The target is a predicted transcriptional regulator from the Terrabacteria group, and the binder is a nanobody. Every pose, contact and change in binding reported here is computed from modeled structures, and none has been tested by experiment. Both chains are numbered sequentially from their first residue, so the nanobody numbers follow no antibody scheme.

Target sequence: MKFNPAIPIYLQIMDSLEKDIVTGTLHRGERIDSVRALADKFGVNLNTMQRACSELERQGILVTQRGIGRFVTEDDAVISSLKKAMTRQIVEEFKNGMKSIGHSNSDIVKIISEALKE

Starting nanobody sequence: QVQLQESGGGLVQAGGSLRLSCAASGNLSSFYYLGWYRQAPGKERELVAGILNDGTTDYADSVKGRFTISRDNAKNTVYLQMNSLKPEDTAVYYCAVFRRSFLTGGWSSSYWGQGTQVTVSS

Folding the sequences together gives this model.
Amino acid sequence: MKFNPAIPIYLQIMDSLEKDIVTGTLHRGERIDSVRALADKFGVNLNTMQRACSELERQGILVTQRGIGRFVTEDDAVISSLKKAMTRQIVEEFKNGMKSIGHSNSDIVKIISEALKE
Amino acid sequence: QVQLQESGGGLVQAGGSLRLSCAASGNLSSFYYLGWYRQAPGKERELVAGILNDGTTDYADSVKGRFTISRDNAKNTVYLQMNSLKPEDTAVYYCAVFRRSFLTGGWSSSYWGQGTQVTVSS
């Protein structure tokens, strides 16, 4: 995985895992790989991966079953909240981009409405 | 658009302290990550300290225990308190702010200040 050096690596790992969870690449209730296996996959040290997984657990996105492993939450409200937050950011990024090249709000509505018909 | 302005740099003796400020023209609470970076002559820019919107902080190993990042949302300002300064801390210090980007799979809309010089004499 390619990392932006300006941003702490553990935050970028969290973004990647959250995206996999929202998209269903990692299913609700799925057992995830060990911290060591994930560290190897991402090419990061063990402490960095542990910090990413611990923070996702603090947020309720991952759940540990002691003696068994770490799992994606089965709580639909948590996954829905995560998807909603991502949706808000995507919409804001889109709006800012359109406004930066001179589109008004009414232009944006017209443009996206037409694009969605294609 | 956000404009950032650093202040508080200067010349200081080793062992001294400085407090850097970064004033923003926009609402800092809209950014997920705020950071102080430094660049010494002939070196790449490096992260010194960062703060998430939930207050979580990160520090480079070389400054842990000596530097403290903080934010004041009411004043729209990020601070870097630098204690026990060393000649090796001599650099131009920049503040930067970042939004998360889920479209590009990274971090979009980074804004950088112009920098403030910190010089630590032995």
């Amino acid at each position: 995985m390619k990392f932006n050096p300006a941003i702490p690596i553990y935050l970028q790992i969290m973004d990647s895992l959250e995206k996999d969870i929202v998209t269903g690449t990692l299913h609700r209730g799925e057992r995830i790989d060990s911290v060591r296996a994930l560290a190897d996959k991402f090419g990061v040290n063990l402490n960095t991966m542990q910090r990413a997984c611990s923070e996702l657990e603090r947020q309720g996105i991952l759940v540990t079953q002691r003696g068994i492993g770490r799992f994606v939450t089965e709580d639909d409200a948590v996954i829905s909240s995560l998807k909603k937050a991502m949706t808000r950011q995507i919409v804001e990024e889109f709006k800012n981009g359109m406004k930066s090249i001179g589109h008004s709000n009414s232009d944006i509505v017209k443009i996206i409405s037409e694009a969605l018909k294609e | 658009q956000v404009q950032l302005q650093e202040s508080g740099g200067g010349l200081v003796q080793a062992g001294g302290s400085l407090r850097l400020s970064c004033a923003a023209s926009g609402n800092l609470s809209s950014f997920y990550y705020l950071g102080w970076y430094r660049q010494a002559p002939g070196k790449e820019r490096e992260l010194v300290a960062g703060i998430l919107n939930d207050g979580t902080t990160d520090y480079a190993d070389s400054v842990k225990g000596r530097f403290t990042i903080s934010r004041d949302n009411a004043k729209n300002t990020v601070y870097l308190q630098m204690n026990s300064l060393k000649p090796e801390d001599t650099a131009v210090y920049y503040c930067a702010v970042f939004r998360r980007s889920f479209l590009t799979g990274g971090w979009s809309s980074s804004y950088w200040g112009q920098g403030t010089q910190v010089t630590v004499s032995s």

In the starting design, all three CDRs and part of the framework face the target. Y33 in CDR1 packs on the target's I7, P8 and L11, a greasy patch that L52 (CDR2) and W107 (CDR3) also reach at L11. F98 in CDR3 covers A6 and I7, and framework residue Y37 hydrogen-bonds to the backbone of A6. Charge pairs surround this core: the binder's D58 with the target's R51, D54 with R58, and R100 with D15 and E18. At the far end of CDR3, F102 lies on M86, Q89 and I90, L103 packs on I90 and E93, and S101 hydrogen-bonds to E93. This design is the first reference.

## Round 1: L52->F + F102->L + G105->S

L52 packs on the target's L11, and F102 on M86, Q89 and I90. G105, also in CDR3, has no steady contact. The effect of L52->F + F102->L + G105->S on binding is predicted to be strongly negative, so the starting design remains the reference. The variant's pose is too uncertain to give contacts. One possible reason is that the larger phenylalanine at 52 crowds its site, but this round cannot separate the three replacements.

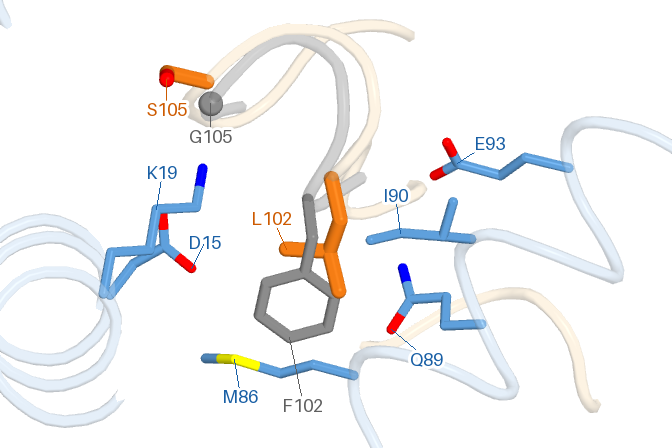
F102->L and G105->S in close-up, with the old side chain gray, the new one orange and the target's D15, K19, M86, Q89, I90 and E93 blue. Only one of the repeated predictions is pictured each time, with dashes for its possible hydrogen bonds; the text counts only contacts that most of the models share.

## Round 2: Y33->S + S108->L

Y33 packs on the target's I7, P8 and L11, while S108, late in CDR3, makes only marginal contact with E93. With Y33->S + S108->L applied, binding to the target is presumably reduced, and the reference stays. No dependable contacts can be read for the variant. Serine is small and polar, so it probably cannot replace the tyrosine ring on a greasy patch, though S108->L may contribute to the loss.

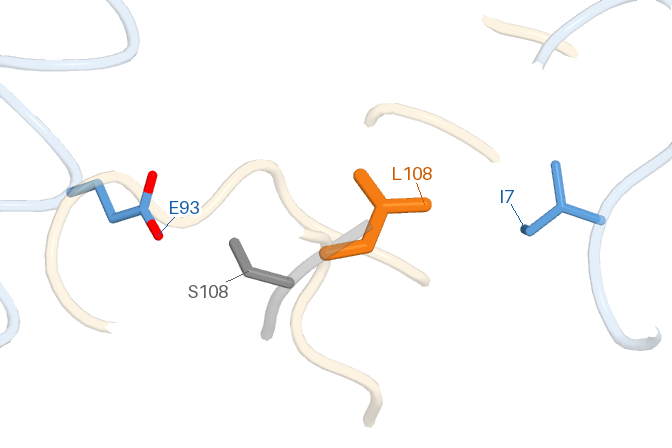
S108->L in close-up, with the variant laid onto the earlier design's pose and the target's I7 and E93 drawn.

## Round 3: Y33->F + G55->R + F102->L

Y33 and F102 have the contacts already described, and G55 in CDR2 has no steady one. For the Y33->F + G55->R + F102->L variant, the predicted strength of binding grows, and it becomes the reference. F33 keeps I7, P8 and L11. R55 forms a salt bridge with the target's E18 and a hydrogen bond to Q59, while L102 packs on I90 and E93. The pose shifts: N27 gains a hydrogen bond to E92, and T56 packs on L11 and E55, but R100 loses E18 and S101 loses E93. The new arginine's positive charge suits the acidic E18 and may account for part of the gain.

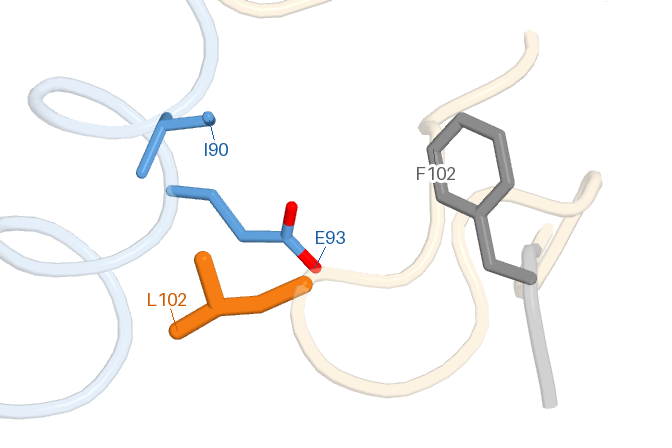
F102->L in close-up, with the old binder laid onto the new pose and the target's I90 and E93 drawn.

## Round 4: S30->T + Y32->R + L52->F

In the new reference, S30 in CDR1 packs on the target's E92 and hydrogen-bonds to N96. Its neighbor Y32 packs on Q89, and L52 still sits on L11. Against the reference, S30->T + Y32->R + L52->F likely loses on binding, by a wide margin, and is not carried forward. The modeled complex is too uncertain to show what the new side chains touch, so the contacts cannot say which replacement is responsible.

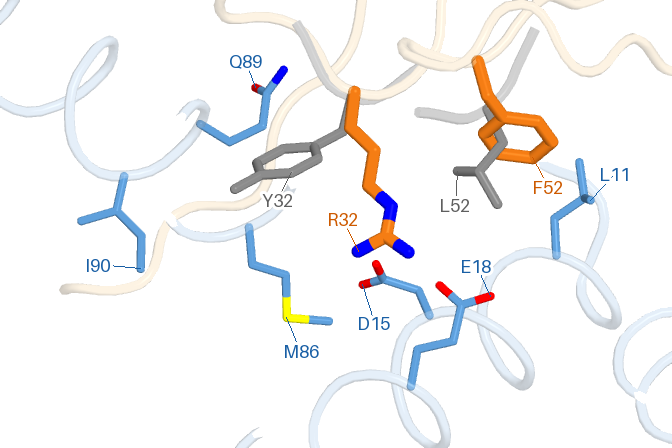
Y32->R and L52->F in close-up, with the variant laid onto the earlier design's pose and the target's L11, D15, E18, M86, Q89 and I90 drawn.

## Round 5: S30->T + L52->F + S108->D

S30 and L52 have the contacts given in the previous round, and S108 now has no steady partner. The effect of S30->T + L52->F + S108->D on binding is predicted to be strongly negative, and the reference is unchanged. Again no reliable contacts emerge. Added bulk at position 52 remains a plausible cause, but not an isolated one.

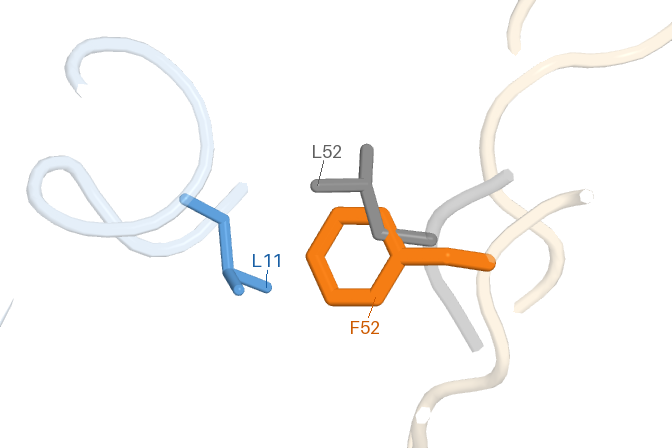
L52->F in close-up, with the variant laid onto the earlier design's pose and the target's L11 drawn.

## Round 6: L52->F + T104->S

L52 packs on the target's L11, and T104 in CDR3 has no steady contact. With L52->F + T104->S applied, binding to the target is presumably much reduced, and the reference holds. The pose is once more unclear. Since T104 touches nothing steadily and changes little in size, L52->F is the likelier source of the loss.

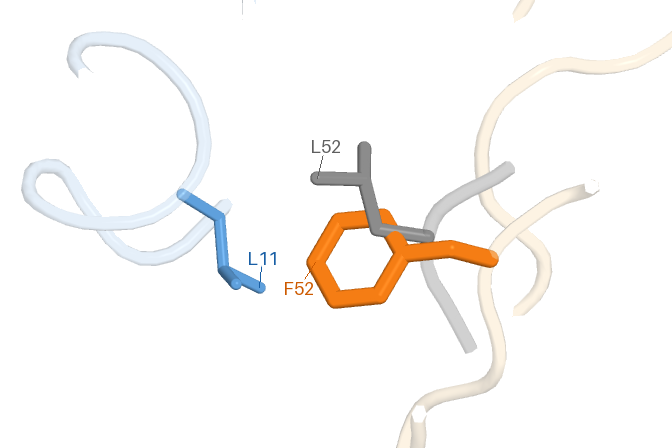
L52->F in close-up, with the variant laid onto the earlier design's pose and the target's L11 drawn.

## Round 7: Y32->N + F98->Y

Y32 packs on the target's Q89, and F98 on A6 and I7. For the Y32->N + F98->Y variant, the predicted strength of binding shrinks, so the reference stays. Y98 keeps both contacts, but N32 has none that is steady. The pose also shifts, and R55 loses E18 and Q59 while N27 loses E92. Asparagine is smaller than tyrosine and lacks its ring, which may explain the empty spot at 32.

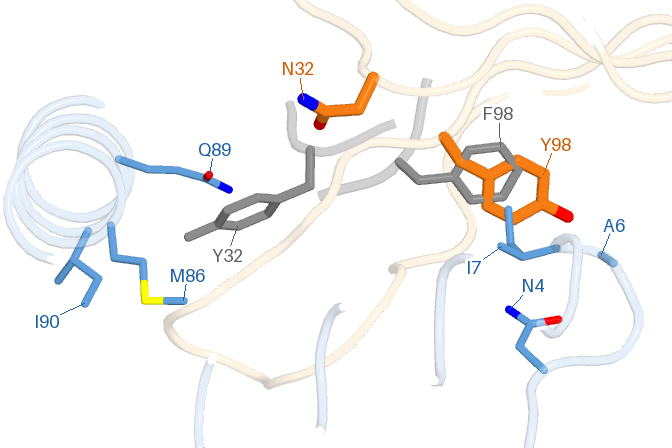
Y32->N and F98->Y in close-up, with the target's N4, A6, I7, M86, Q89 and I90 drawn.

## Round 8: R55->G + L102->F

This pair returns two positions to their starting residues. R55 holds the target's E18 and Q59, and L102 packs on I90 and E93. Against the reference, R55->G + L102->F likely loses on binding, and the reference is kept. F102 packs more widely, on K19, M86, Q89 and I90, and R100 regains E18, but G55 touches nothing steadily. Glycine has no side chain to replace the arginine's charge, a likely part of the loss. The result supports R55 and L102 as a pair without ranking them.

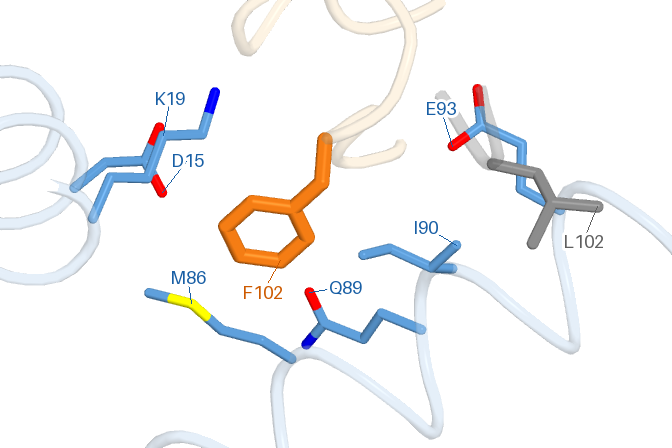
L102->F in close-up, with the old binder laid onto the new pose and the target's D15, K19, M86, Q89, I90 and E93 drawn.

## Round 9: F98->Y + L102->G + T104->D

F98 packs on the target's A6 and I7, L102 on I90 and E93, and T104 has no steady contact. The effect of F98->Y + L102->G + T104->D on binding is predicted to be negative, and the reference stands. Y98 keeps its neighbors, G102 loses both of its own, and D104 comes only marginally near K19. The missing greasy side chain at 102 is a probable cause.

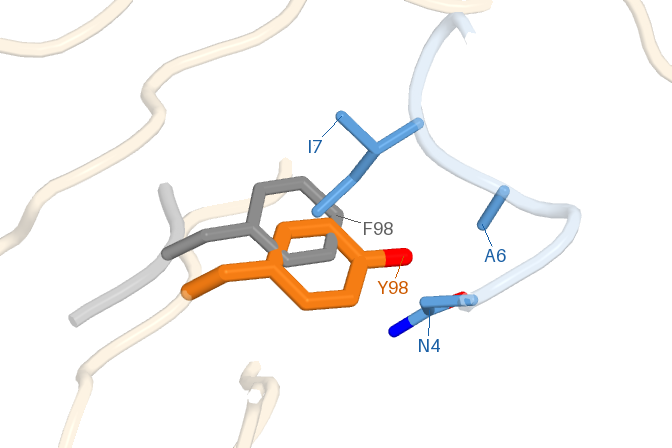
F98->Y in close-up, with the target's N4, A6 and I7 drawn.

## Round 10: L52->G + D58->S

L52 packs on the target's L11. D58, at the end of CDR2, packs on and hydrogen-bonds to Y10 and forms a salt bridge with R51. With L52->G + D58->S applied, binding to the target is presumably reduced, leaving the reference in place. G52 has no steady contact, and S58 makes only marginal ones with P8 and Y10. Serine carries no charge to pair with R51, so a lost salt bridge and a lost greasy contact may both matter.

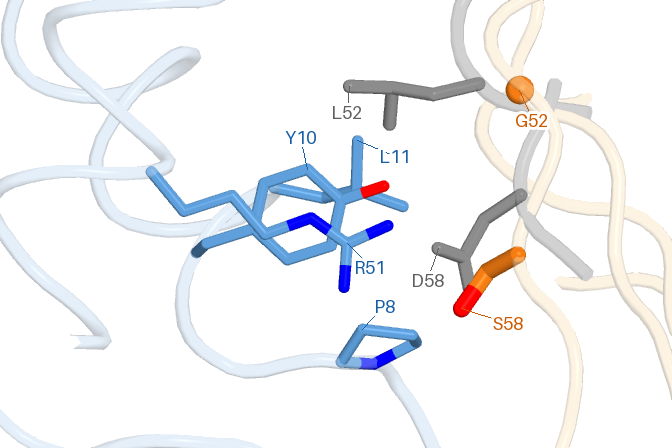
L52->G and D58->S in close-up, with the target's P8, Y10, L11 and R51 drawn.

## Round 11: F31->I + G105->N

F31 in CDR1 makes slight contact with the target's Q89, as G105 does with K19. For the F31->I + G105->N variant, the predicted strength of binding persists, with no clear gain, so the reference does not change. Neither new residue has a steady contact. Both positions probably lie at the margin of the interface, where little is at stake.

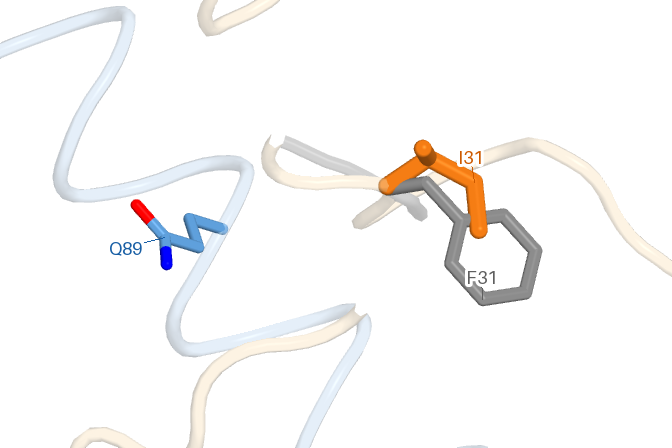
F31->I in close-up, with the target's Q89 drawn.

## Round 12: L52->I + F98->D + G105->F

L52 packs on the target's L11, F98 on A6 and I7, and G105 lies only loosely near K19. Against the reference, L52->I + F98->D + G105->F likely loses on binding, and heavily, so it is set aside. The new contacts cannot be read with confidence. A charged aspartate is a poor match for greasy A6 and I7, which may be a major part of the loss.

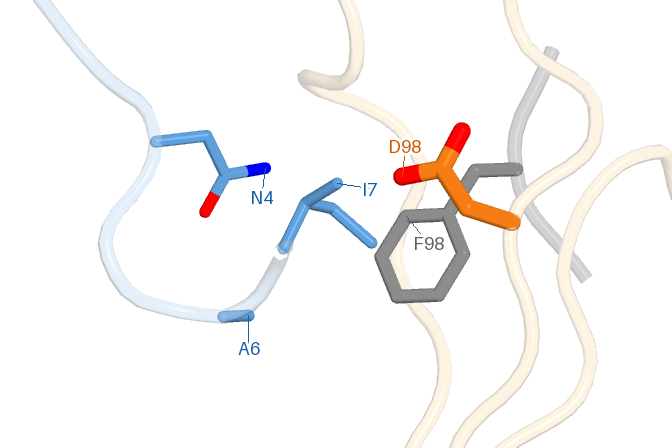
F98->D in close-up, with the target's N4, A6 and I7 drawn.

## Round 13: S30->T + Y32->R

S30 packs on the target's E92 and hydrogen-bonds to N96, and Y32 packs on Q89. The effect of S30->T + Y32->R on binding is predicted to be positive, and this variant becomes the reference. T30 keeps E92 but loses the hydrogen bond to N96. R32 forms a salt bridge with D15 and both packs on and hydrogen-bonds to Q89. The arginine's charge suits the acidic D15, a likely source of the gain. Round 4 made the same two replacements along with L52->F, so the contrast isolates L52->F as harmful in that setting.

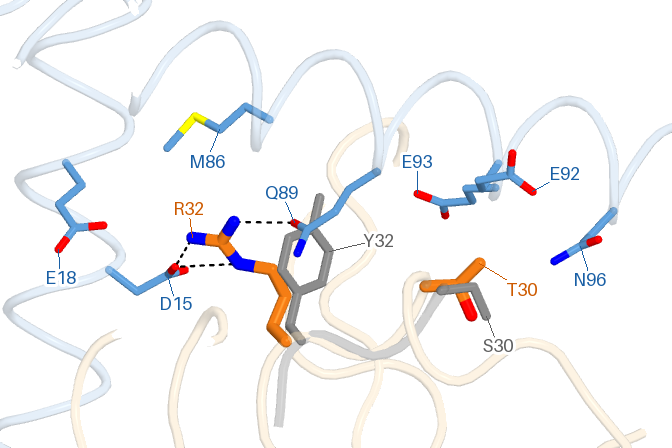
S30->T and Y32->R in close-up, with the target's D15, E18, M86, Q89, E92, E93 and N96 drawn.

## Round 14: D54->P + S108->D

Neither D54 in CDR2 nor S108 in CDR3 has a steady contact in this reference. With D54->P + S108->D applied, binding to the target is presumably enhanced, and the variant becomes the new reference. P54 and D108 touch nothing steadily either. Elsewhere, R32 adds a salt bridge with E18 but loses its hydrogen bond to Q89, and R100 and W107 pack on D15. The contacts do not show how the two replacements bring this about.

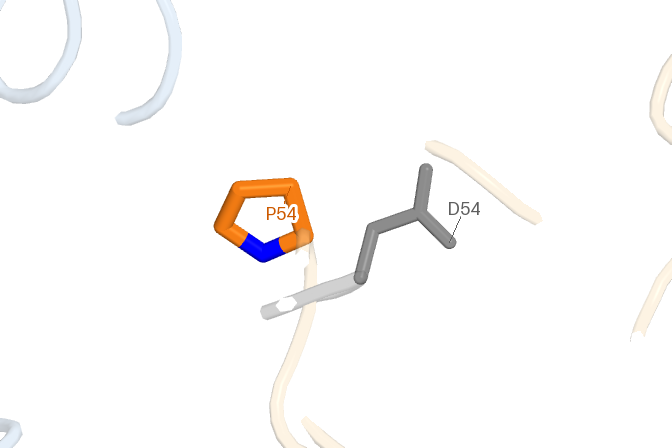
D54->P in close-up, where no target residue is close enough to be drawn.

## Round 15: F33->L + S101->N

F33 packs on the target's I7, P8 and L11, and S101 hydrogen-bonds to E93. For the F33->L + S101->N variant, the predicted strength of binding shrinks sharply, and the reference remains. L33 keeps only I7, N101 has no steady contact, and Y37 no longer packs on A6. Leucine is greasy but lacks the broad ring of phenylalanine, which may explain the lost coverage. S101->N may add to the damage.

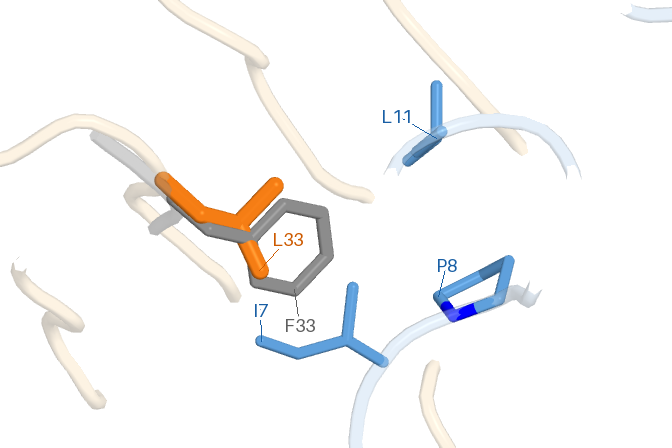
F33->L in close-up, with the target's I7, P8 and L11 drawn.

## Round 16: R32->W + L102->D

R32 forms salt bridges with the target's D15 and E18, and L102 packs on I90. Against the reference, R32->W + L102->D likely loses on binding, and the reference is retained. W32 packs on I7, Q12 and D15 and hydrogen-bonds to D15, while D102 forms a salt bridge with K19. W107, however, loses N4, I7 and its hydrogen bond to Q12. Tryptophan has no positive charge to offer the two acids, a probable cost that the new contacts do not repay.

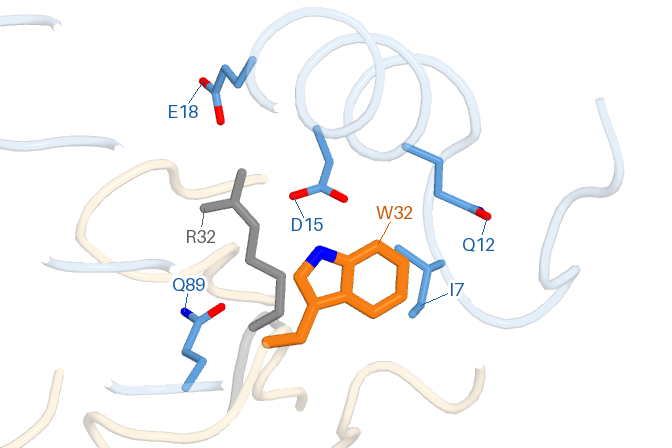
R32->W in close-up, with the target's I7, Q12, D15, E18 and Q89 drawn.

## Round 17: R32->Y + L102->F

The same two positions change again, from the same contacts. The effect of R32->Y + L102->F on binding is predicted to be negative, and the reference stays. Y32 packs only on the target's I7. F102 covers K19, M86, Q89 and I90, and its backbone hydrogen-bonds to E93. Even this wider contact does not offset the rest, perhaps because the arginine's charge is gone.

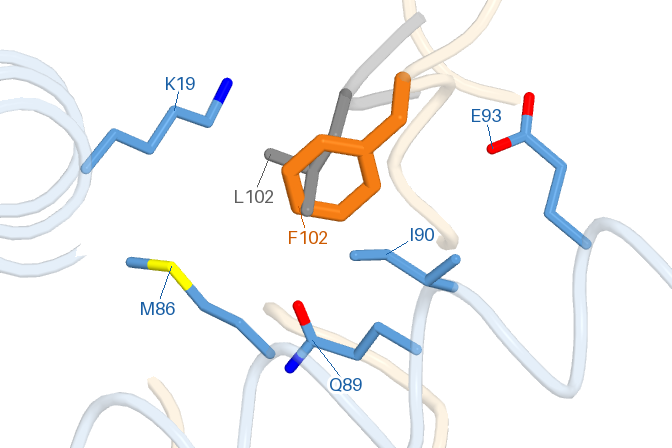
L102->F in close-up, with the target's K19, M86, Q89, I90 and E93 drawn.

## Round 18: T30->Y + L52->E

T30 packs on the target's E92, and L52 on L11. With T30->Y + L52->E applied, binding to the target is presumably much reduced, so the reference holds. Y30 keeps E92 and E52 keeps L11, but the pose shifts, and F33 loses I7 while Y37 loses A6. E52 also sits near the target's E55, and repulsion between these like charges is a likely contributor.

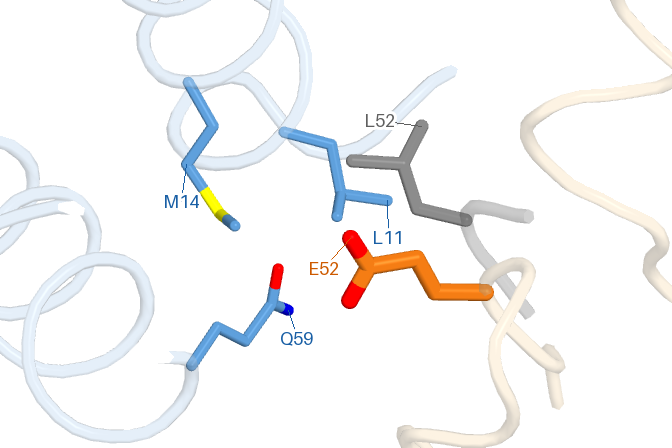
L52->E in close-up, with the target's L11, M14 and Q59 drawn.

## Round 19: R55->Y + F98->G + R100->M

R55 packs on the target's Q59, F98 on A6 and I7, and R100 forms a salt bridge with D15. For the R55->Y + F98->G + R100->M variant, the predicted strength of binding shrinks greatly, and the reference is unchanged. Its contacts cannot be placed reliably. Methionine is uncharged and cannot pair with D15, and glycine offers no greasy surface, so either change could be costly.

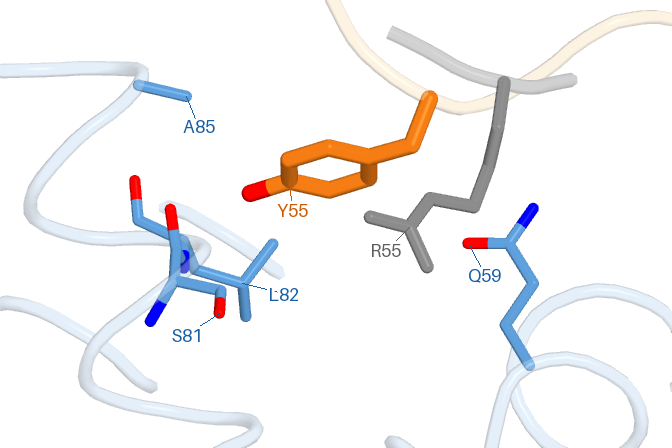
R55->Y in close-up, with the target's Q59, S81, L82 and A85 drawn.

## The final design

The best design overall is the one from round 14. It differs from the start by S30->T + Y32->R + Y33->F + D54->P + G55->R + F102->L + S108->D, and its binding is predicted to be far stronger.

Final nanobody sequence: QVQLQESGGGLVQAGGSLRLSCAASGNLSTFRFLGWYRQAPGKERELVAGILNPRTTDYADSVKGRFTISRDNAKNTVYLQMNSLKPEDTAVYYCAVFRRSLLTGGWDSSYWGQGTQVTVSS

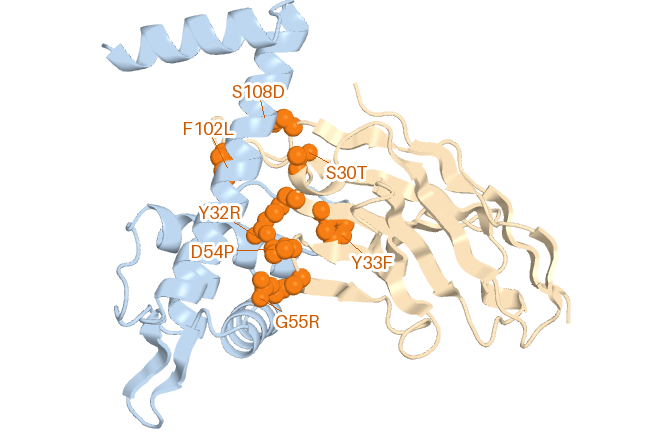
The whole final complex, with the target pale blue, the binder pale orange and the side chains that differ from the start shown as orange spheres.

## What this target wants from a binder

The predictions favor a greasy center ringed by charge. At binder position 33, an aromatic side chain suits the target's I7, P8 and L11: phenylalanine serves well, while the variants with serine or leucine there fall behind. Position 98 also favors phenylalanine against A6 and I7. Tyrosine keeps those contacts but appears only in losing combinations, as do aspartate and glycine.

Position 52 favors leucine against L11. Phenylalanine is the best-supported thing to avoid, and glycine, isoleucine and glutamate also appear only in weaker variants. At 102, leucine is favored over phenylalanine, glycine and aspartate, although each was tried alongside other changes.

Around this center, the target's D15 and E18 call for positive charge. Arginine at 32 is favored over tyrosine, asparagine and tryptophan, and arginine at 100 is worth keeping. Arginine at 55 is also favored, though its contact in the final model is with Q59 rather than E18. An acid at 58 matches the target's R51 and should probably stay. Serine at 101, which hydrogen-bonds to E93, is also a sensible one to keep, though its replacement was tested only together with F33->L.

Positions 31 and 105 seem more tolerant, at least of the one pair that left binding about level. The benefit of proline at 54 with aspartate at 108 is predicted for the pair, and its cause remains open.